# Mutations in a minibinder against a helix-turn-helix DNA-binding protein

The target was a protein annotated as "protein/DNA complex catalytic motif, helix-turn-helix DNA".

Target sequence: MKKKKKKEPPLKTNKYRGEKWFPLLGHEKMYEISDYGRLKQIRTSSGQLIKIIQKGIKLKRNGRKELIVNVVSPKTGIANYVPLRFLMEMQFFDRQYVKPIDGDYTNLKLSNLVLVKIKKRTAIAKELL

Starting binder sequence: EDEEALLAELNDELFSHAAYIAMEKGIKFTVDDDEDEDYYGLYQRNSKEIKEILKEWVKEEEE

A model of the two together, with the target as the first chain:
């Protein structure tokens, strides 16, 4: 008897259904960030209207791959390459340290991020000073 | 070792705060791409920002 193998349906255009976009803190004129961990640039530092989702660059950091994005300062026009996870921390977690639940540092959906308290942080900080 | 893992995570958190400061001030901050970093490497490249963060963490506990 022939085993039934169903083809997976074509990918849906609504893969990011329900995605919500928020003005990026401190960069509200230039960037929006989503609850699915995507960064959109809406204006250049000079004010030109654009709408470009930053794809990010996968780079190995600390033994794991992260998405690195370019963020331009509205004040100075100076760009910094930062992990997208840091922007998620800044925007949604009050600058607190997060880790992905599934261990994939490129999967930055809010539902996959959890706050982590680093043990002995103050004691180690005192030793470093 | 547990201590090495804690230092690596601390370095990662320190990087995020240094990045926040740089973005807030609109100044350059370099995030390493591919090298293992310890607290000395992080300190060397970002010592002013890192020292301020470390002092803040000590103050938080004292309150």
């Amino acid at each position: 008897m022939k085993k039934k193998k169903k083809k997976e349906p074509p990918l849906k255009t609504n893969k990011y259904r329900g995605e919500k976009w928020f003005p990026l803190l401190g960069h509200e004129k230039m960037y929006e960030i989503s609850d699915y961990g995507r960064l959109k640039q809406i204006r250049t530092s000079s004010g030109q209207l654009i709408k470009i989702i930053q794809k990010g660059i996968k780079l190995k950091r600390n033994g794991r791959k992260e998405l690195i994005v370019n963020v331009v300062s509205p004040k100075t026009g100076i760009a910094n390459y930062v992990p997208l996870r840091f922007l998620m921390e800044m925007q949604f977690f009050d600058r607190q340290y997060v880790k992905p639940i599934d261990g994939d540092y490129t999967n930055l959906k809010l539902s996959n991020l959890v706050l982590v308290k680093i043990k002995k942080r103050t004691a180690i900080a005192k030793e470093l000073l | 070792e547990d201590e090495e893992a804690l230092l690596a995570e601390l370095n990662d958190e320190l990087f995020s705060h240094a990045a926040y400061i740089a973005m807030e001030k609109g100044i350059k901050f370099t995030v390493d791409d591919d090298e293992d970093e310890d607290y000395y490497g992080l300190y060397q490249r970002n010592s002013k920002e890192i020292k301020e963060i470390l002092k803040e963490w000590v103050k938080e506990e004292e309150e």

All structures and changes in binding described here were computed, and none was measured.

## Glu62Ala

The Glu62Ala variant was predicted to bind more strongly than the starting binder. Glu62, in the binder's third helix, had made no stable contact, whereas alanine lay against target Ala125, Lys126 and Leu129. A small nonpolar side chain may fit this helical surface better, although binder Leu54 lost its contacts there. The variant became the parent for subsequent mutations.

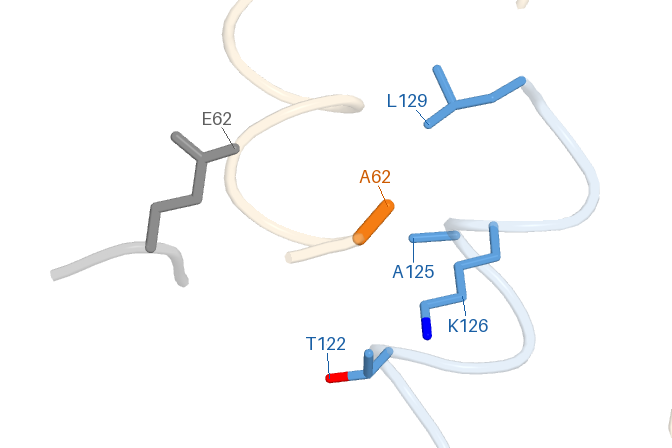
Glu62Ala near target Thr122, Ala125, Lys126 and Leu129, with the old binder laid onto the new pose (old side chain gray, new side chain orange, target residues blue). Each close-up shows one of several predicted models, with close polar atoms joined by dashes; some don't hold up in repeat predictions, and the text doesn't count them.

## Ile50Leu

Once Ile50Leu was introduced, the binder became much weaker in the prediction. Neither residue at this third-helix position made steady contact with the target. Binder Glu3 and Leu6 lost their contacts with target Ile124 and Lys119, respectively, but the interface offered no direct explanation for so large an effect. The parent was retained.

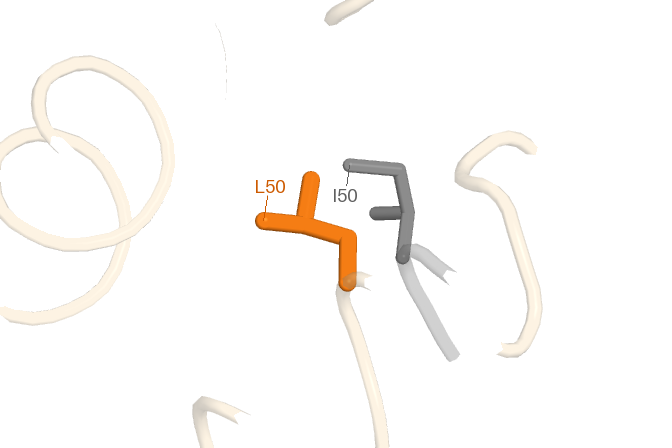
Ile50Leu, with no target residue close enough to be drawn.

## Glu9Ala

With Glu9Ala, predicted affinity fell sharply. Glu9, in the binder's first helix, had formed a salt bridge with target Lys99 and touched Tyr97 and Ile118. Alanine kept the latter contacts but could not pair with the lysine, and binder Asp12 lost its hydrogen bond to target Tyr97. The missing charge pair was the likely cause, and Glu9 was kept.

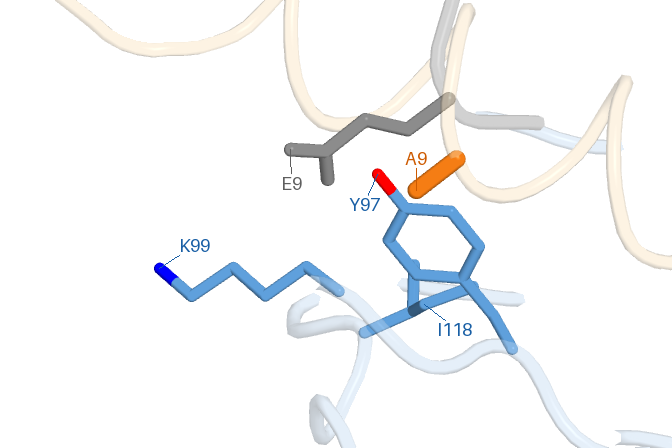
Glu9Ala beside target Tyr97, Lys99 and Ile118.

## Leu10Met

Leu10Met was expected to make binding weaker. Leu10, also in the first helix, had rested against target Ile118, Arg121, Ile124 and Ala125. Methionine no longer reached Ile118, and binder Glu3 and Leu7 lost contact with target Ile124. Although similarly hydrophobic, the flexible, unbranched side chain may have filled the site less well. The mutation was dropped.

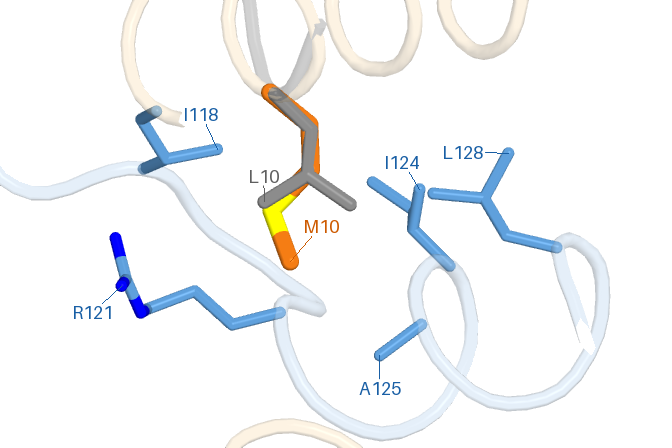
Leu10Met among target Ile118, Arg121, Ile124, Ala125 and Leu128.

## Ser16Lys/Met23Lys

Ser16Lys/Met23Lys greatly hurt predicted binding, and no reliable complex was obtained. In the parent's first helix, Ser16 had adjoined target Phe86, and Met23 had contacted target Val71, Val82 and Leu87. Placing charges against these hydrophobic residues was plausibly costly, but the two effects could not be separated. Neither mutation was kept.

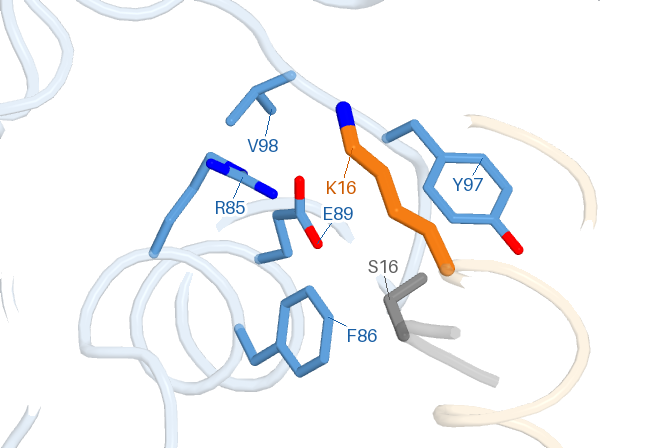
Ser16Lys near target Arg85, Phe86, Glu89 and Tyr97.

## Leu10Ile

Set against the parent, the Leu10Ile variant was far inferior in computed binding. Isoleucine touched the same target residues as leucine, so its own contacts did not explain the decline. Binder Leu14 gained contacts with target Ala125 and Leu128, while binder Glu3 and Leu6 lost theirs. Branching close to the backbone, which suits helices less well, may have disturbed how the first helix sat. Leu10 was retained.

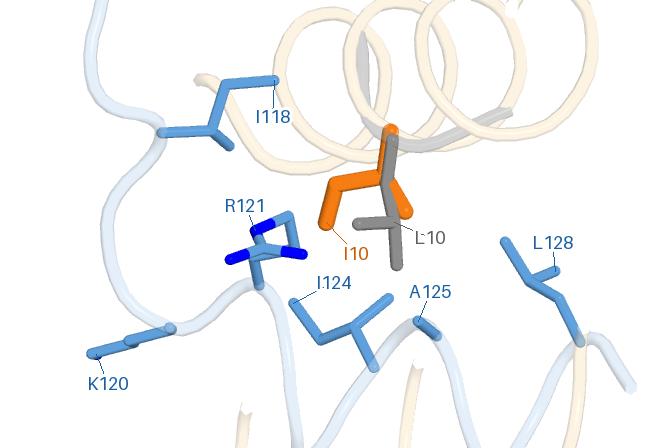
Leu10Ile among target Ile118, Arg121, Ile124, Ala125 and Leu128.

## Ser16Glu/Gly26Tyr

The Ser16Glu/Gly26Tyr variant was predicted to bind much more weakly than the parent, and its placement was uncertain. Glutamate put a charge at the position facing target Phe86. Gly26, in the loop after the binder's first helix, had made a backbone hydrogen bond to target Thr76, possibly in a conformation that tyrosine adopts poorly. Either change could have been responsible, and both were dropped.

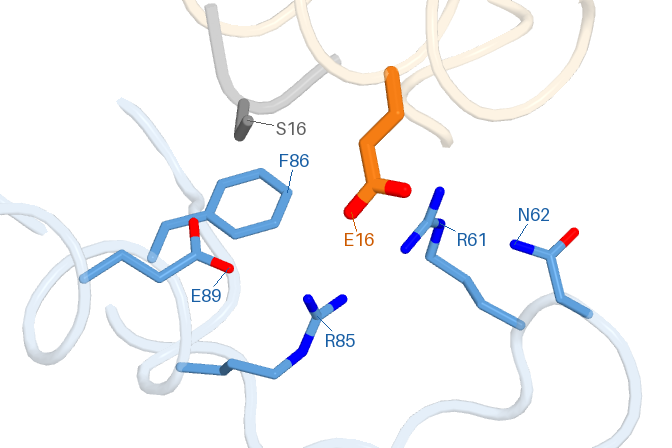
Ser16Glu near target Arg85, Phe86 and Glu89, with the variant laid onto the parent's pose.

## Val31Tyr/Glu35Pro

With Val31Tyr/Glu35Pro in place, the binder became tighter in the prediction. Neither original loop residue had engaged the target steadily. Tyr31 reached target Leu59, Pro83 and Phe86, a nonpolar patch suited to an aromatic ring, while Pro35 only grazed target Lys60. Binder Asp32 gained a backbone hydrogen bond to target Arg61, although binder Phe15 lost contact with target Phe86. The new ring contacts and a stiffer loop could both have contributed. This variant became the parent.

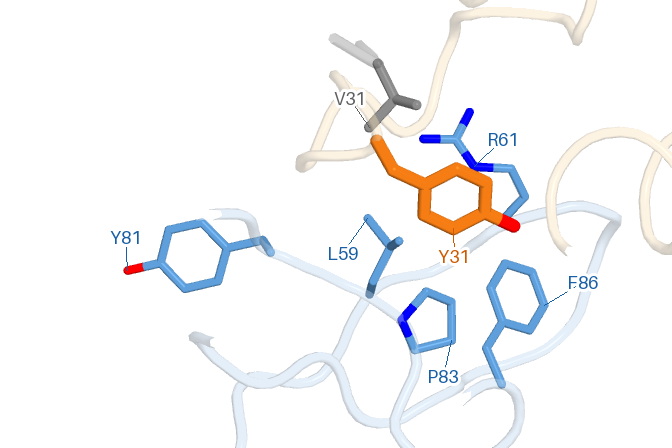
Val31Tyr beside target Leu59, Arg61, Tyr81, Pro83 and Phe86.

## Leu10Val

Predicted affinity fell when the binder carried Leu10Val. In this parent, Leu10 spanned the target surface from Ile118 to Leu128. The shorter valine lost both of these contacts and kept Arg121, Ile124 and Ala125. Binder Leu14 gained contacts nearby, apparently without compensating. Together with the methionine and isoleucine results, this suggested a preference for the particular shape of leucine, which was kept.

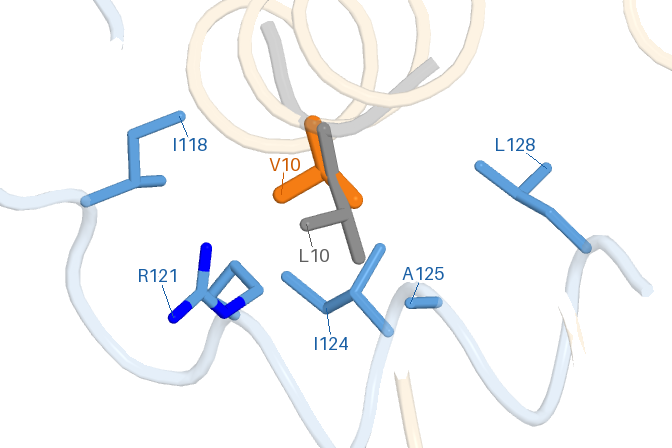
Leu10Val among target Ile118, Arg121, Ile124, Ala125 and Leu128.

## Glu9Gln/Val58Asn

Glu9Gln/Val58Asn was expected to make binding much weaker, and it yielded no dependable pose. Glutamine removed the charge that had paired with target Lys99. Asparagine put a polar group where Val58, in the binder's third helix, had met target Leu128 and Leu129. Both changes were plausibly unfavorable, but their shares were unresolved. The parent was unchanged.

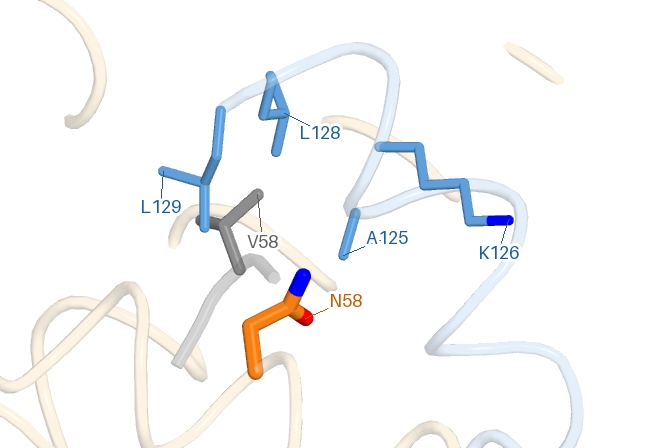
Val58Asn near target Ala125, Lys126, Leu128 and Leu129.

## Tyr31Val/Gln44Ala

Tyr31Val/Gln44Ala substantially hurt computed binding and shifted the binder on the target. Val31 touched only target Tyr81, giving up Leu59, Pro83 and Phe86, and the backbone hydrogen bond from binder Asp32 to target Arg61 disappeared. Position 44, in the second helix, had no stable contact before or after. This pointed to the lost ring, although an indirect effect of Gln44Ala could not be excluded. Both mutations were discarded.

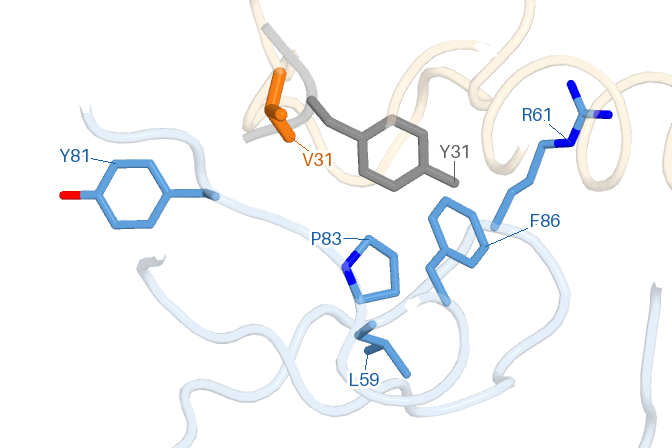
Tyr31Val beside target Leu59, Arg61, Tyr81, Pro83 and Phe86.

## Tyr39Glu

Compared with the parent, the Tyr39Glu variant was far inferior in predicted binding. Tyr39, in the binder's second helix, had lain against target Arg61. Glutamate made no lasting contact despite its complementary charge, and binder Tyr31 and Asp32 lost their links to target Leu59 and Arg61, respectively. The Tyr39 ring may have supported both the arginine and the neighboring binder loop, and it was retained.

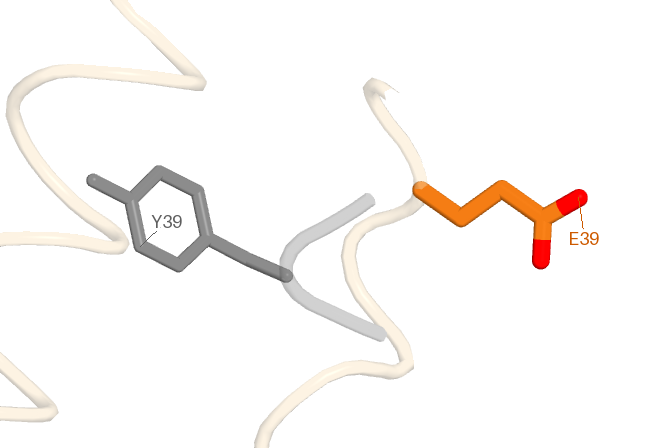
Tyr39Glu, with the old binder laid onto the new pose and no target residue close enough to be drawn.

## Tyr20Phe/Gly26Tyr

The Tyr20Phe/Gly26Tyr variant was predicted to bind far more weakly than the parent and could not be positioned with confidence. Tyr20, in the first helix, had contacted target Phe86, Met90 and Arg95 and hydrogen-bonded to Glu89. Phenylalanine lacks the hydroxyl for that bond. However, Gly26Tyr had also appeared in an earlier unfavorable pair, so the hydroxyl's importance remained uncertain. Neither mutation was carried forward.

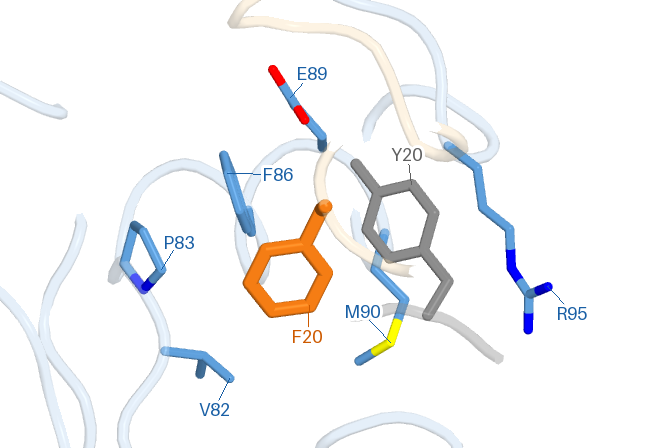
Tyr20Phe near target Phe86, Glu89, Met90 and Arg95, with the variant laid onto the parent's pose.

## Leu10Val/Asn46Gln

Once Leu10Val/Asn46Gln was introduced, the modelled binder became much weaker. Valine again lost target Ile118, though here it kept Leu128. Loop position 46 made no steady contact with either side chain, while binder Tyr31 and Tyr39 lost touch with target Leu59 and Arg61, respectively. The decline exceeded that for Leu10Val alone, suggesting an added, indirect cost of Asn46Gln. The parent was kept.

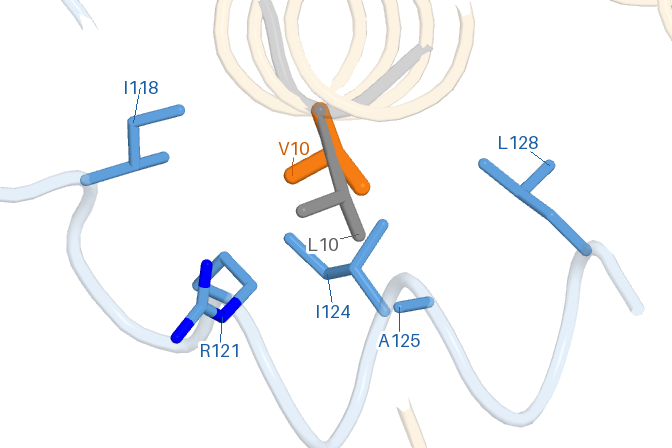
Leu10Val among target Ile118, Arg121, Ile124, Ala125 and Leu128.

## Glu9Lys/Tyr31Phe

With Glu9Lys/Tyr31Phe, predicted affinity fell steeply and the pose moved. Lys9 lost the salt bridge to target Lys99, which it would be expected to repel, and formed no stable contact. Phe31 kept target Pro83 and Phe86 but exchanged Leu59 for Arg61 and Ile68. The charge reversal seemed the likelier cause, given Glu9Ala, but Tyr31Phe was not tested alone. Both were dropped.

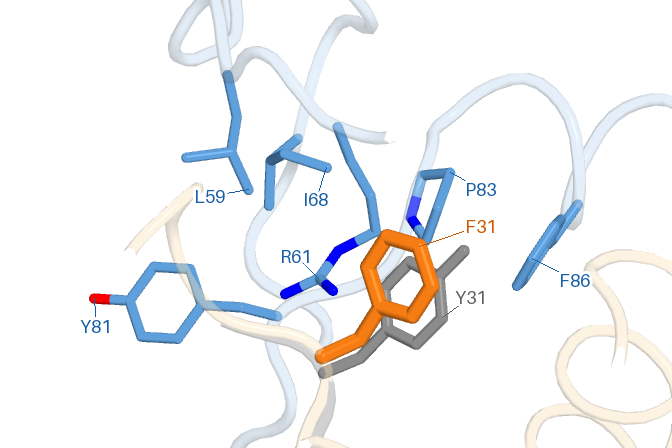
Tyr31Phe beside target Leu59, Arg61, Ile68, Pro83 and Phe86.

## Asp12Glu/Ser16Ala

Asp12Glu/Ser16Ala was expected to make binding stronger. In the first helix, Glu12 kept the salt bridge to target Arg85 and the contact with Tyr97, and remained near the like-charged Glu66. It lost the salt bridge to target Arg64 and the hydrogen bond to Tyr97. Ala16, like serine, adjoined target Phe86, and binder Leu7 and Asn11 gained contacts with target Glu127 and Leu128, respectively.

The contacts alone did not clearly account for the gain. Both new residues favor helices more than those they replaced, and alanine may better suit an aromatic neighbor, but neither mutation was isolated. Both were kept.

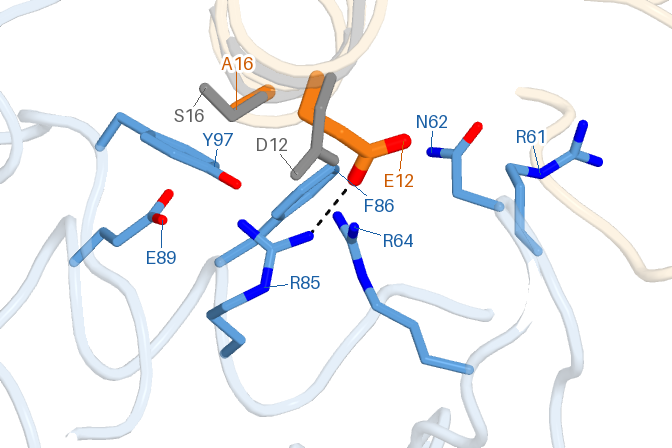
Asp12Glu/Ser16Ala near target Arg64, Arg85, Phe86 and Tyr97.

## Final design

The best design overall carried Asp12Glu/Ser16Ala/Val31Tyr/Glu35Pro/Glu62Ala. It was predicted to bind far more strongly than the starting binder, with a confidently modelled interface.

Final binder sequence: EDEEALLAELNEELFAHAAYIAMEKGIKFTYDDDPDEDYYGLYQRNSKEIKEILKEWVKEEAE

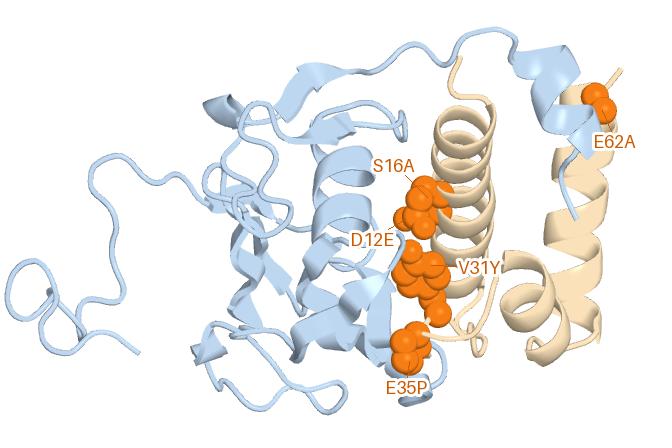
The final complex, with the target in pale blue, the binder in pale orange and side chains that differ from the start as orange spheres.

## What the predictions favored for this target

The target's C-terminal helix and nearby residues favored nonpolar partners of the right shape. Binder Leu10, spanning target Ile118 to Leu128, outperformed methionine, isoleucine and valine. Binder Ala62 was preferred to glutamate beside target Ala125 and Lys126, and Val58 covered target Leu128 and Leu129.

Around target Phe86, the favored arrangement was a small binder residue at position 16, tyrosines at 20 and 31, and hydrophobic Met23, although this evidence came from paired mutations. Target Lys99 called for the acidic binder Glu9, and binder Glu12 and Glu13 paired with target Arg85 and Arg121. Beside target Arg61, binder Tyr39 was strongly preferred to glutamate.

The predictions argued against removing the charge at binder position 9 or replacing Leu10 or Tyr39. Less directly, they disfavored charges at 16 and 23, a polar residue at 58 and bulk in place of Gly26. Ile50Leu showed that even a conservative change without target contact could carry a large predicted cost.